# Editing a nanobody against a bacterial glyoxalase

The target, a bacterial glyoxalase: MRIHHVQVACPRGGEDDARSFYAGGLQMTEVAKPAELAGRGGCWFRSHDADGSTTAEIHVGVEEAFAPARKAHPAFLLASVAELESVGGRLAAAGFEVDWRERHTFEGHERCHTFDAAGNRVELLASVPEDTLPDVVTHE

The starting nanobody, numbered sequentially along its chain: EVQLQASGGGLVQAGGSLRLSCAASRSLFDLRLFGWYRQAPGKQRELVASIVINDITDYPDSVKGRFAISRDNAENTVYLQMNSLKPEDTAVYYCNTLDKKKKLFWGQGTQVTVSS

Predicted starting complex, target first:
Amino acid sequence: MRIHHVQVACPRGGEDDARSFYAGGLQMTEVAKPAELAGRGGCWFRSHDADGSTTAEIHVGVEEAFAPARKAHPAFLLASVAELESVGGRLAAAGFEVDWRERHTFEGHERCHTFDAAGNRVELLASVPEDTLPDVVTHE
Amino acid sequence: EVQLQASGGGLVQAGGSLRLSCAASRSLFDLRLFGWYRQAPGKQRELVASIVINDITDYPDSVKGRFAISRDNAENTVYLQMNSLKPEDTAVYYCNTLDKKKKLFWGQGTQVTVSS
């Protein structure tokens, strides 16, 4: 099985701020909600690979008395460490918080954490290629 | 508030070039990120170029090497130079920006049609 989407929430009226993060900062594509759900507020976003296949989907729902979870978060797998650095750098230059303190704490990966406008934690990560691991140390 | 005016679309022969303009109502120094997007009939809107305030650019593989985004701070305008155009580049093109308060603004679209 694969994750089809992850739902996160925003406060009432928070949809435009969600667009700023997911469509603006992450450059995901906003997609139309089904007509029967459109009256509930919220907004949906997709990312695609080079072939046009959906690679990730976020549903932002409106939640009364919203408070973001401290630990629960979606994680986006990026194609490379270079892409991770590019996306993280773009988010930071656009004025979003990007936290690299956990960059090396998940074996086999590099990662950063960022936060959407409602305070939802979002993780961005990439696999570290096996051939970039250090070989036998040479003598100094 | 930021208003964006996209222009420069039109009909062009395959292999031709066009330059799109996105004129901003504010100084580009107040704007953090610009994106050019396109949407063909029946398809999802897709990113084709972005530029951040520190001038780092990004492109999808489908247009890399053919499209170039640039800024003109004196004219408050962001450009998309499109070279070696193909029929599959036919779409409505949109620009957007994030301001320094992380507010997202969209321009109206400009039609690009590439004839075979």

Nothing here is measured: every structure and every effect on binding is a model's prediction.

## Aspartate in place of Asn54, valine in place of Ile56, glutamate in place of Asp58

All three edits fall in the nanobody's CDR2 loop. Asn54 and Ile56 have no lasting contact with the target, while Asp58 forms a salt bridge with the target's Arg90. Does predicted binding go up, go down or stay flat?

Up, and this becomes the best design so far. Glu58 keeps the bridge and also rests against Arg90, while the other two positions still make no steady contact. The framework's Tyr37 loses a hydrogen bond to the backbone of the target's Ala23. Glutamate's extra reach may help, but the three edits share the credit.

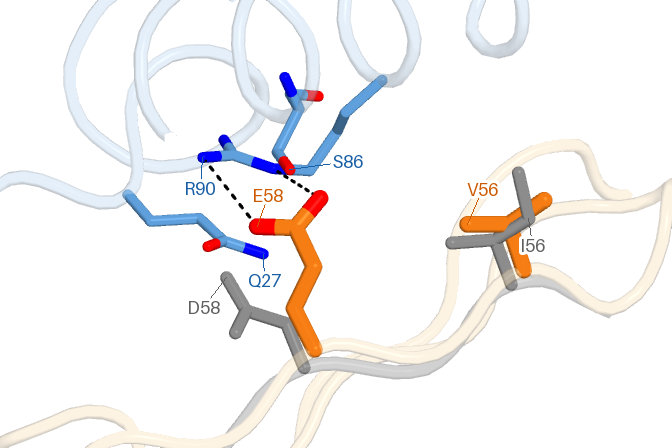
Glutamate in place of Asp58 and valine in place of Ile56, with old side chains gray, new ones orange, and the target's Gln27, Ser86 and Arg90 blue. The close-ups each come from a single predicted structure, whose polar contacts are dashed; the discussion ignores those that don't recur across predictions.

## Isoleucine in place of Val52

Val52, also in CDR2, sits against Arg90 and Ala93 on a target helix. Is the modelled complex favored or disfavored by isoleucine here?

Strongly disfavored. The model cannot place this nanobody with confidence. Isoleucine adds just one carbon, so the space beside the helix may already be full.

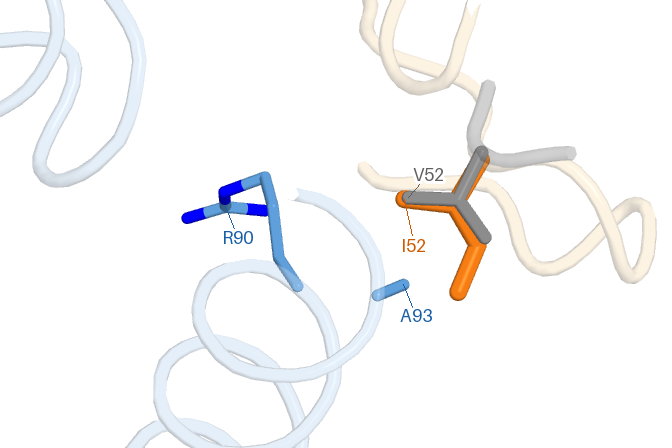
Isoleucine in place of Val52, with the target's Arg90 and Ala93.

## Aspartate in place of Lys101

Lys101 lies in CDR3 and has no steady partner on the target. Might an aspartate variant be expected to bind more poorly?

No, it should bind better, and the edit is kept. Asp101 has no steady partner either, so contacts do not explain the gain. One possibility is that it eases charge repulsion within a lysine-rich loop.

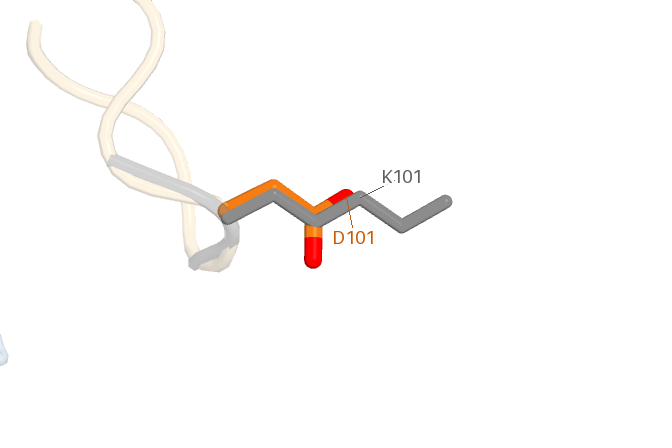
Aspartate in place of Lys101, with no target residue near enough to draw.

## Aspartate in place of Val52 and Glu58, lysine in place of Asp101

Two of these edits restore starting residues: one replaces Glu58, which pairs with the target's Arg90, and the other replaces the contact-free Asp101. The third puts a charge where Val52 meets the target's Arg90 and Ala93. Would this design be predicted to outcompete the best so far?

No, it would probably lose by a wide margin, and no reliable binding arrangement emerges. The starting nanobody docks with both Asp58 and Lys101, which casts suspicion on Asp52, though that edit is not tested alone.

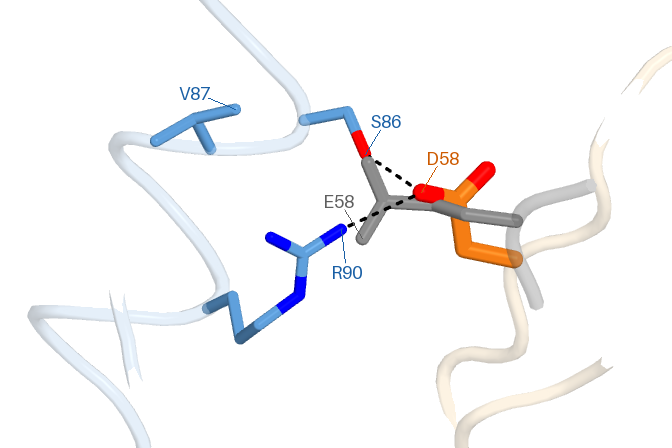
Aspartate in place of Glu58, with the target's Ser86, Val87 and Arg90.

## Glutamine in place of Leu33

In the best design so far, Leu33 of CDR1 leans on the target's Arg90 and Ala94. Does glutamine tend to improve or spoil predicted binding?

It spoils it badly, leaving the docking uncertain. Alanine and the stem of arginine offer a greasy surface, which probably suits leucine better than a polar amide.

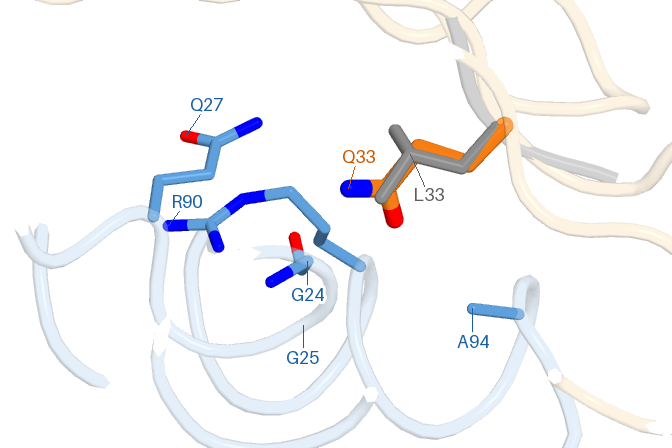
Glutamine in place of Leu33, overlaid on the earlier complex near the target's Gly24, Gly25, Gln27, Arg90 and Ala94.

## Arginine in place of Glu58

This edit reverses the charge of the nanobody residue that bridges to the target's Arg90. Is computed binding up, down or flat?

Far down, with no dependable placement. The likely cause is that an attraction becomes a repulsion between two arginines.

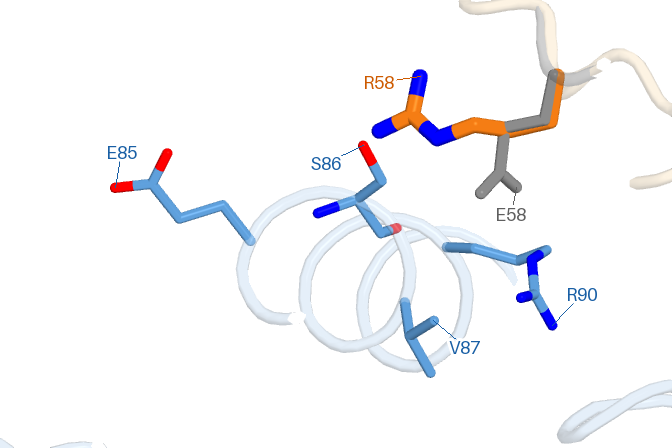
Arginine in place of Glu58, overlaid on the earlier complex near the target's Glu85, Ser86, Val87 and Arg90.

## Leucine in place of Lys103

Lys103 in CDR3 makes a salt bridge with the target's Asp17 in the best design so far. Does the model favor or disfavor the complex with leucine here?

It disfavors it heavily and finds no convincing fit. Leucine cannot pair with a carboxylate, so losing the bridge is a plausible reason.

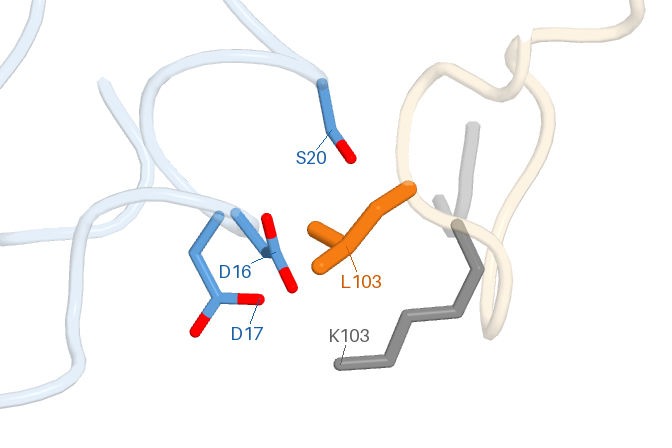
Leucine in place of Lys103, overlaid on the earlier complex near the target's Asp16, Asp17 and Ser20.

## Phenylalanine in place of Leu98

Leu98 of CDR3 nestles among the target's Ser20, Gly24 and Phe96. Should we expect poorer binding with an aromatic ring there?

Yes, much poorer. Phe98 keeps those neighbors and adds the target's Ala94, and the nanobody's Tyr37 now touches the target's Gln27. But the nanobody's Leu33 loses Ala94, its Arg45 loses a backbone hydrogen bond to the target's Thr29, and its Ser50 loses a hydrogen bond to Gln27. The ring seems to make room for itself at the expense of the wider interface.

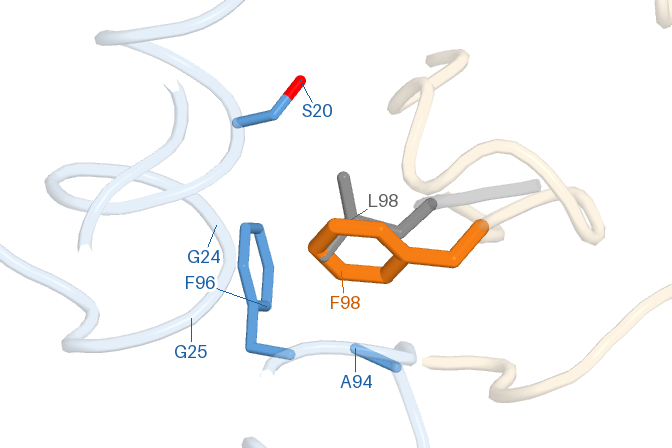
Phenylalanine in place of Leu98, with the target's Ser20, Gly24, Gly25, Ala94 and Phe96.

## Valine in place of Leu104

Leu104 of CDR3 covers Arg19, Ser20 and Gly24 on a target helix and makes a backbone hydrogen bond to Ser20. Would the valine design win a modelled contest with the best so far?

No, it would likely lose heavily, and its position on the target is unresolved. Valine is hydrophobic too, but may be too short to cover this patch.

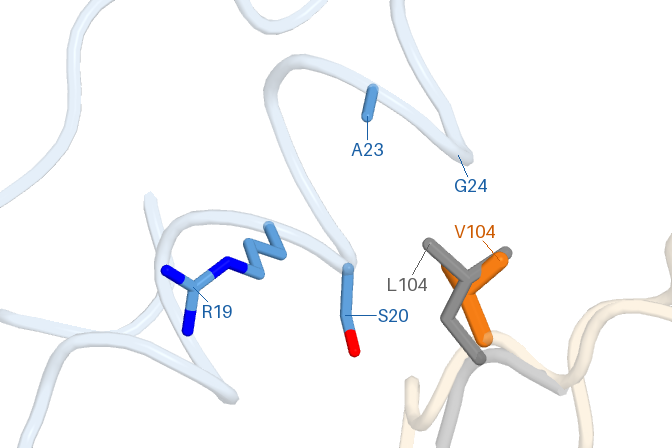
Valine in place of Leu104, overlaid on the earlier complex near the target's Arg19, Ser20, Ala23 and Gly24.

## Tyrosine in place of Leu98

This edit returns to the nanobody leucine that touches the target's Ser20, Gly24 and Phe96. Does tyrosine improve or spoil the predicted binding?

It spoils it severely, and no trustworthy complex results. Together with phenylalanine, this suggests that the site is too tight for an aromatic ring.

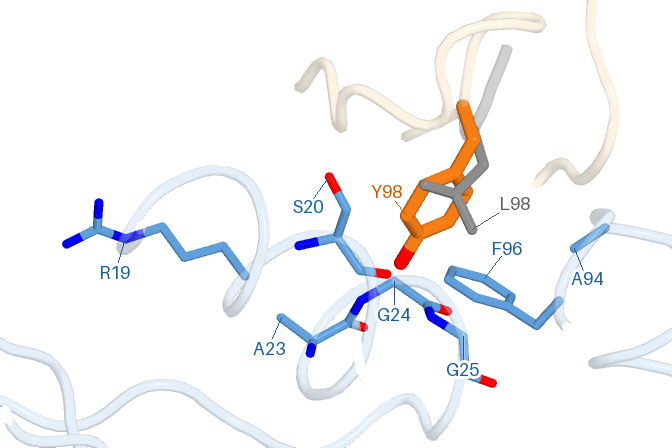
Tyrosine in place of Leu98, overlaid on the earlier complex near target residues including Ser20, Gly24 and Phe96.

## Valine in place of Lys102

Lys102 in CDR3 lies along the target's Gly95 and Phe96 and makes a backbone hydrogen bond to its Ser20. Up, down or flat for predicted binding?

Sharply down, with no settled docking. Valine probably lacks the reach of lysine's long stem, and its branching may also disturb the loop's backbone.

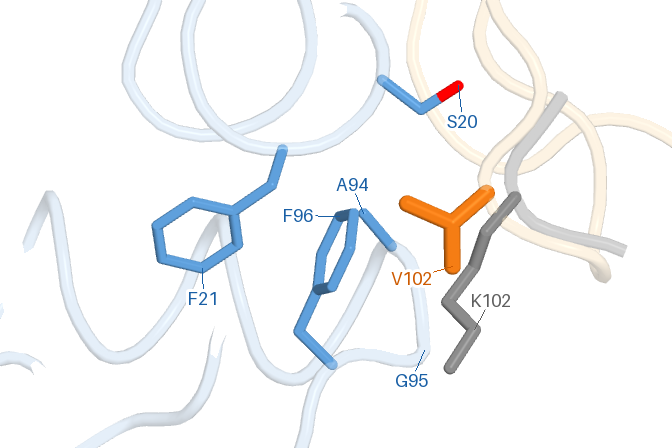
Valine in place of Lys102, overlaid on the earlier complex near target residues including Ser20, Gly95 and Phe96.

## Aspartate in place of Val52, arginine in place of Lys103, isoleucine in place of Leu104

The nanobody's Val52 touches the target's Arg90 and Ala93, Lys103 pairs with its Asp17, and Leu104 covers its Arg19, Ser20 and Gly24. Is complex formation predicted to be favored or disfavored?

Greatly disfavored, and the model cannot say where the nanobody sits. Arg103 preserves a charge, but Asp52 puts one against a largely nonpolar patch and Ile104 reshapes a close contact. No single edit can be blamed.

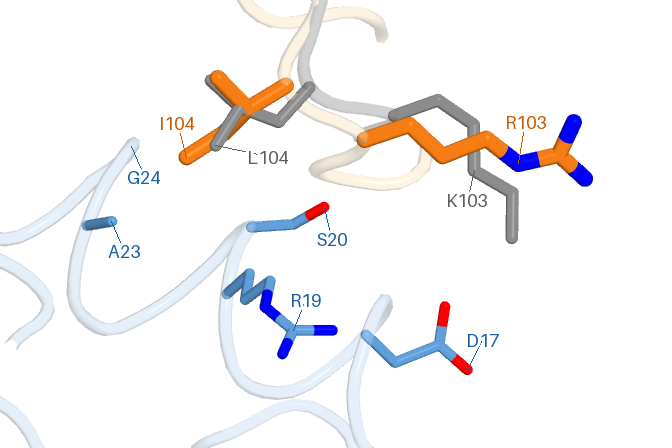
Isoleucine in place of Leu104 and arginine in place of Lys103, overlaid on the earlier complex near target residues including Asp17, Arg19, Ser20 and Gly24.

## Serine in place of Phe29

The nanobody's Phe29, in CDR1, makes no sustained contact with the target. Is the serine variant expected to bind more weakly?

No, it should bind better, and it becomes the best design so far. Ser29 also stays clear of the target, so the contacts leave this gain unexplained.

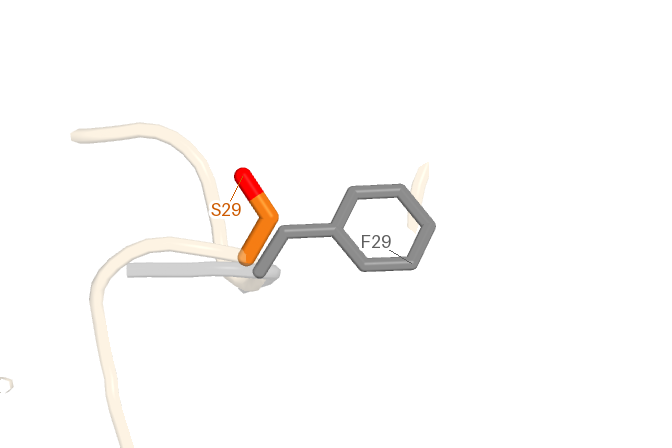
Serine in place of Phe29, with no target residue near enough to draw.

## Alanine in place of Leu104

This edit trims most of the nanobody side chain that covers the target's Arg19, Ser20 and Gly24. Would the design be expected to outcompete the best so far?

No, it would probably fall far behind. The nanobody shifts, with Ala104 now touching the target's Asp16 and making a backbone hydrogen bond to Asp17. The nanobody's Leu33 moves from the target's Arg90 to Gly24, and its Gln44 from His48 to Val31. Its Ser50 gains a hydrogen bond to Arg90, while its Arg45 loses the one to the target's Thr29. As with valine, a shorter side chain seems unable to anchor the loop.

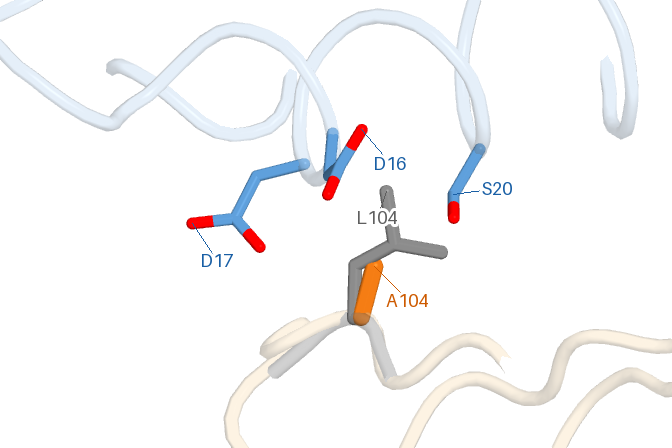
Alanine in place of Leu104, with the old nanobody overlaid on the new complex near the target's Asp16, Asp17 and Ser20.

## Histidine in place of Arg32

Arg32 of CDR1 touches the target's Ala94 and hydrogen-bonds to the backbone of its Ala93. Does histidine help or hurt modelled binding?

It hurts, though less than the other setbacks so far. His32 still touches Ala94 but loses the hydrogen bond, presumably because it is too short.

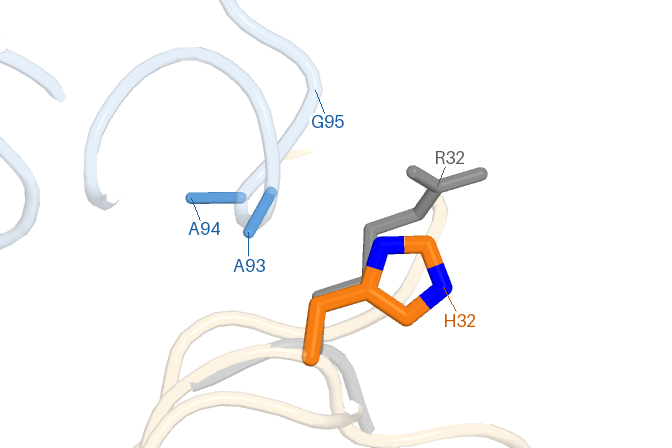
Histidine in place of Arg32, with the target's Ala93, Ala94 and Gly95.

## Serine in place of Arg32, asparagine in place of Ser50, isoleucine in place of Leu104

The nanobody's Arg32 holds the target's Ala93 and Ala94, Ser50 in CDR2 hydrogen-bonds to its Gln27, and Leu104 covers the helix around its Ser20. Does predicted binding rise, fall or hold steady?

It falls steeply, and no credible placement is found. Serine is even shorter than histidine and probably cannot reach Ala93, but with three contact residues changed, the cause cannot be singled out.

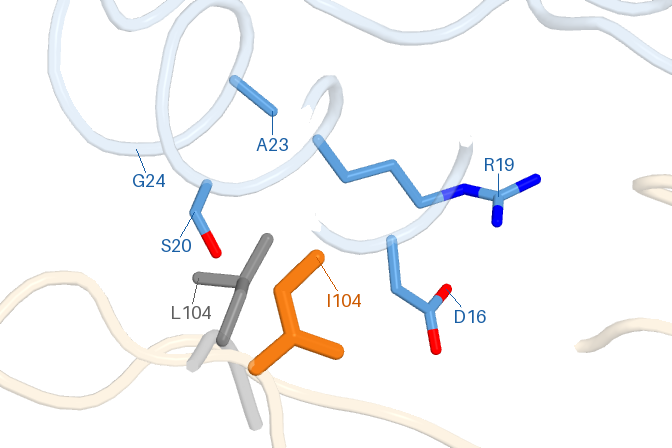
Isoleucine in place of Leu104, with the target's Asp16, Arg19, Ser20, Ala23 and Gly24.

## What this target wants from a binder

The best design overall carries Ser29, Asp54, Val56, Glu58 and Asp101. It is predicted to bind far better than the starting nanobody, through a confidently modelled interface.

Its sequence: EVQLQASGGGLVQAGGSLRLSCAASRSLSDLRLFGWYRQAPGKQRELVASIVIDDVTEYPDSVKGRFAISRDNAENTVYLQMNSLKPEDTAVYYCNTLDKDKKLFWGQGTQVTVSS

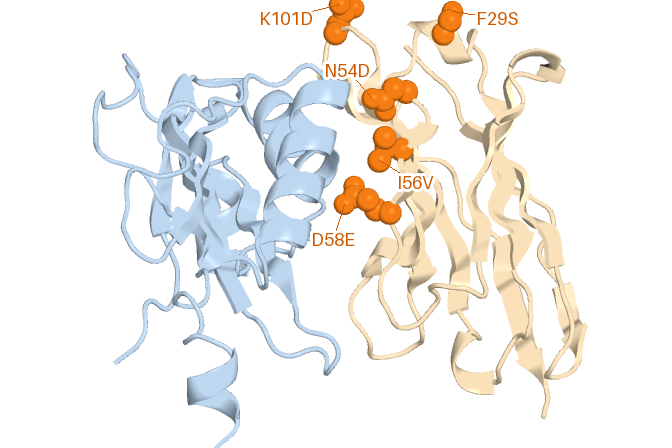
The whole final complex, with the target pale blue, the nanobody pale orange and the side chains that differ from the start as orange spheres.

The predictions favor a close fit to two helical patches. Against the target's Arg90, Ala93 and Ala94, the nanobody does best with nonpolar Leu33 and compact Val52, an acidic residue at 58, and the long hydrogen-bond donor Arg32. Around the target's Ser20, Gly24 and Phe96, the favored nanobody residues are leucines at 98 and 104 and a long lysine at 102, with Lys103 pairing with the target's Asp17. The nanobody's Gln44, Arg45, Leu47 and Ser50 complete the interface at the target's His48, Thr29 and Gln27, though none is edited alone.

In the nanobody, the predictions argue against aromatic rings at 98, shorter side chains at 32, 102 or 104, extra bulk at 52, glutamine at 33, a positive charge at 58 and an uncharged residue at 103. Of the five edits kept, only Glu58 touches the target steadily, so positions outside the direct contacts are also worth exploring.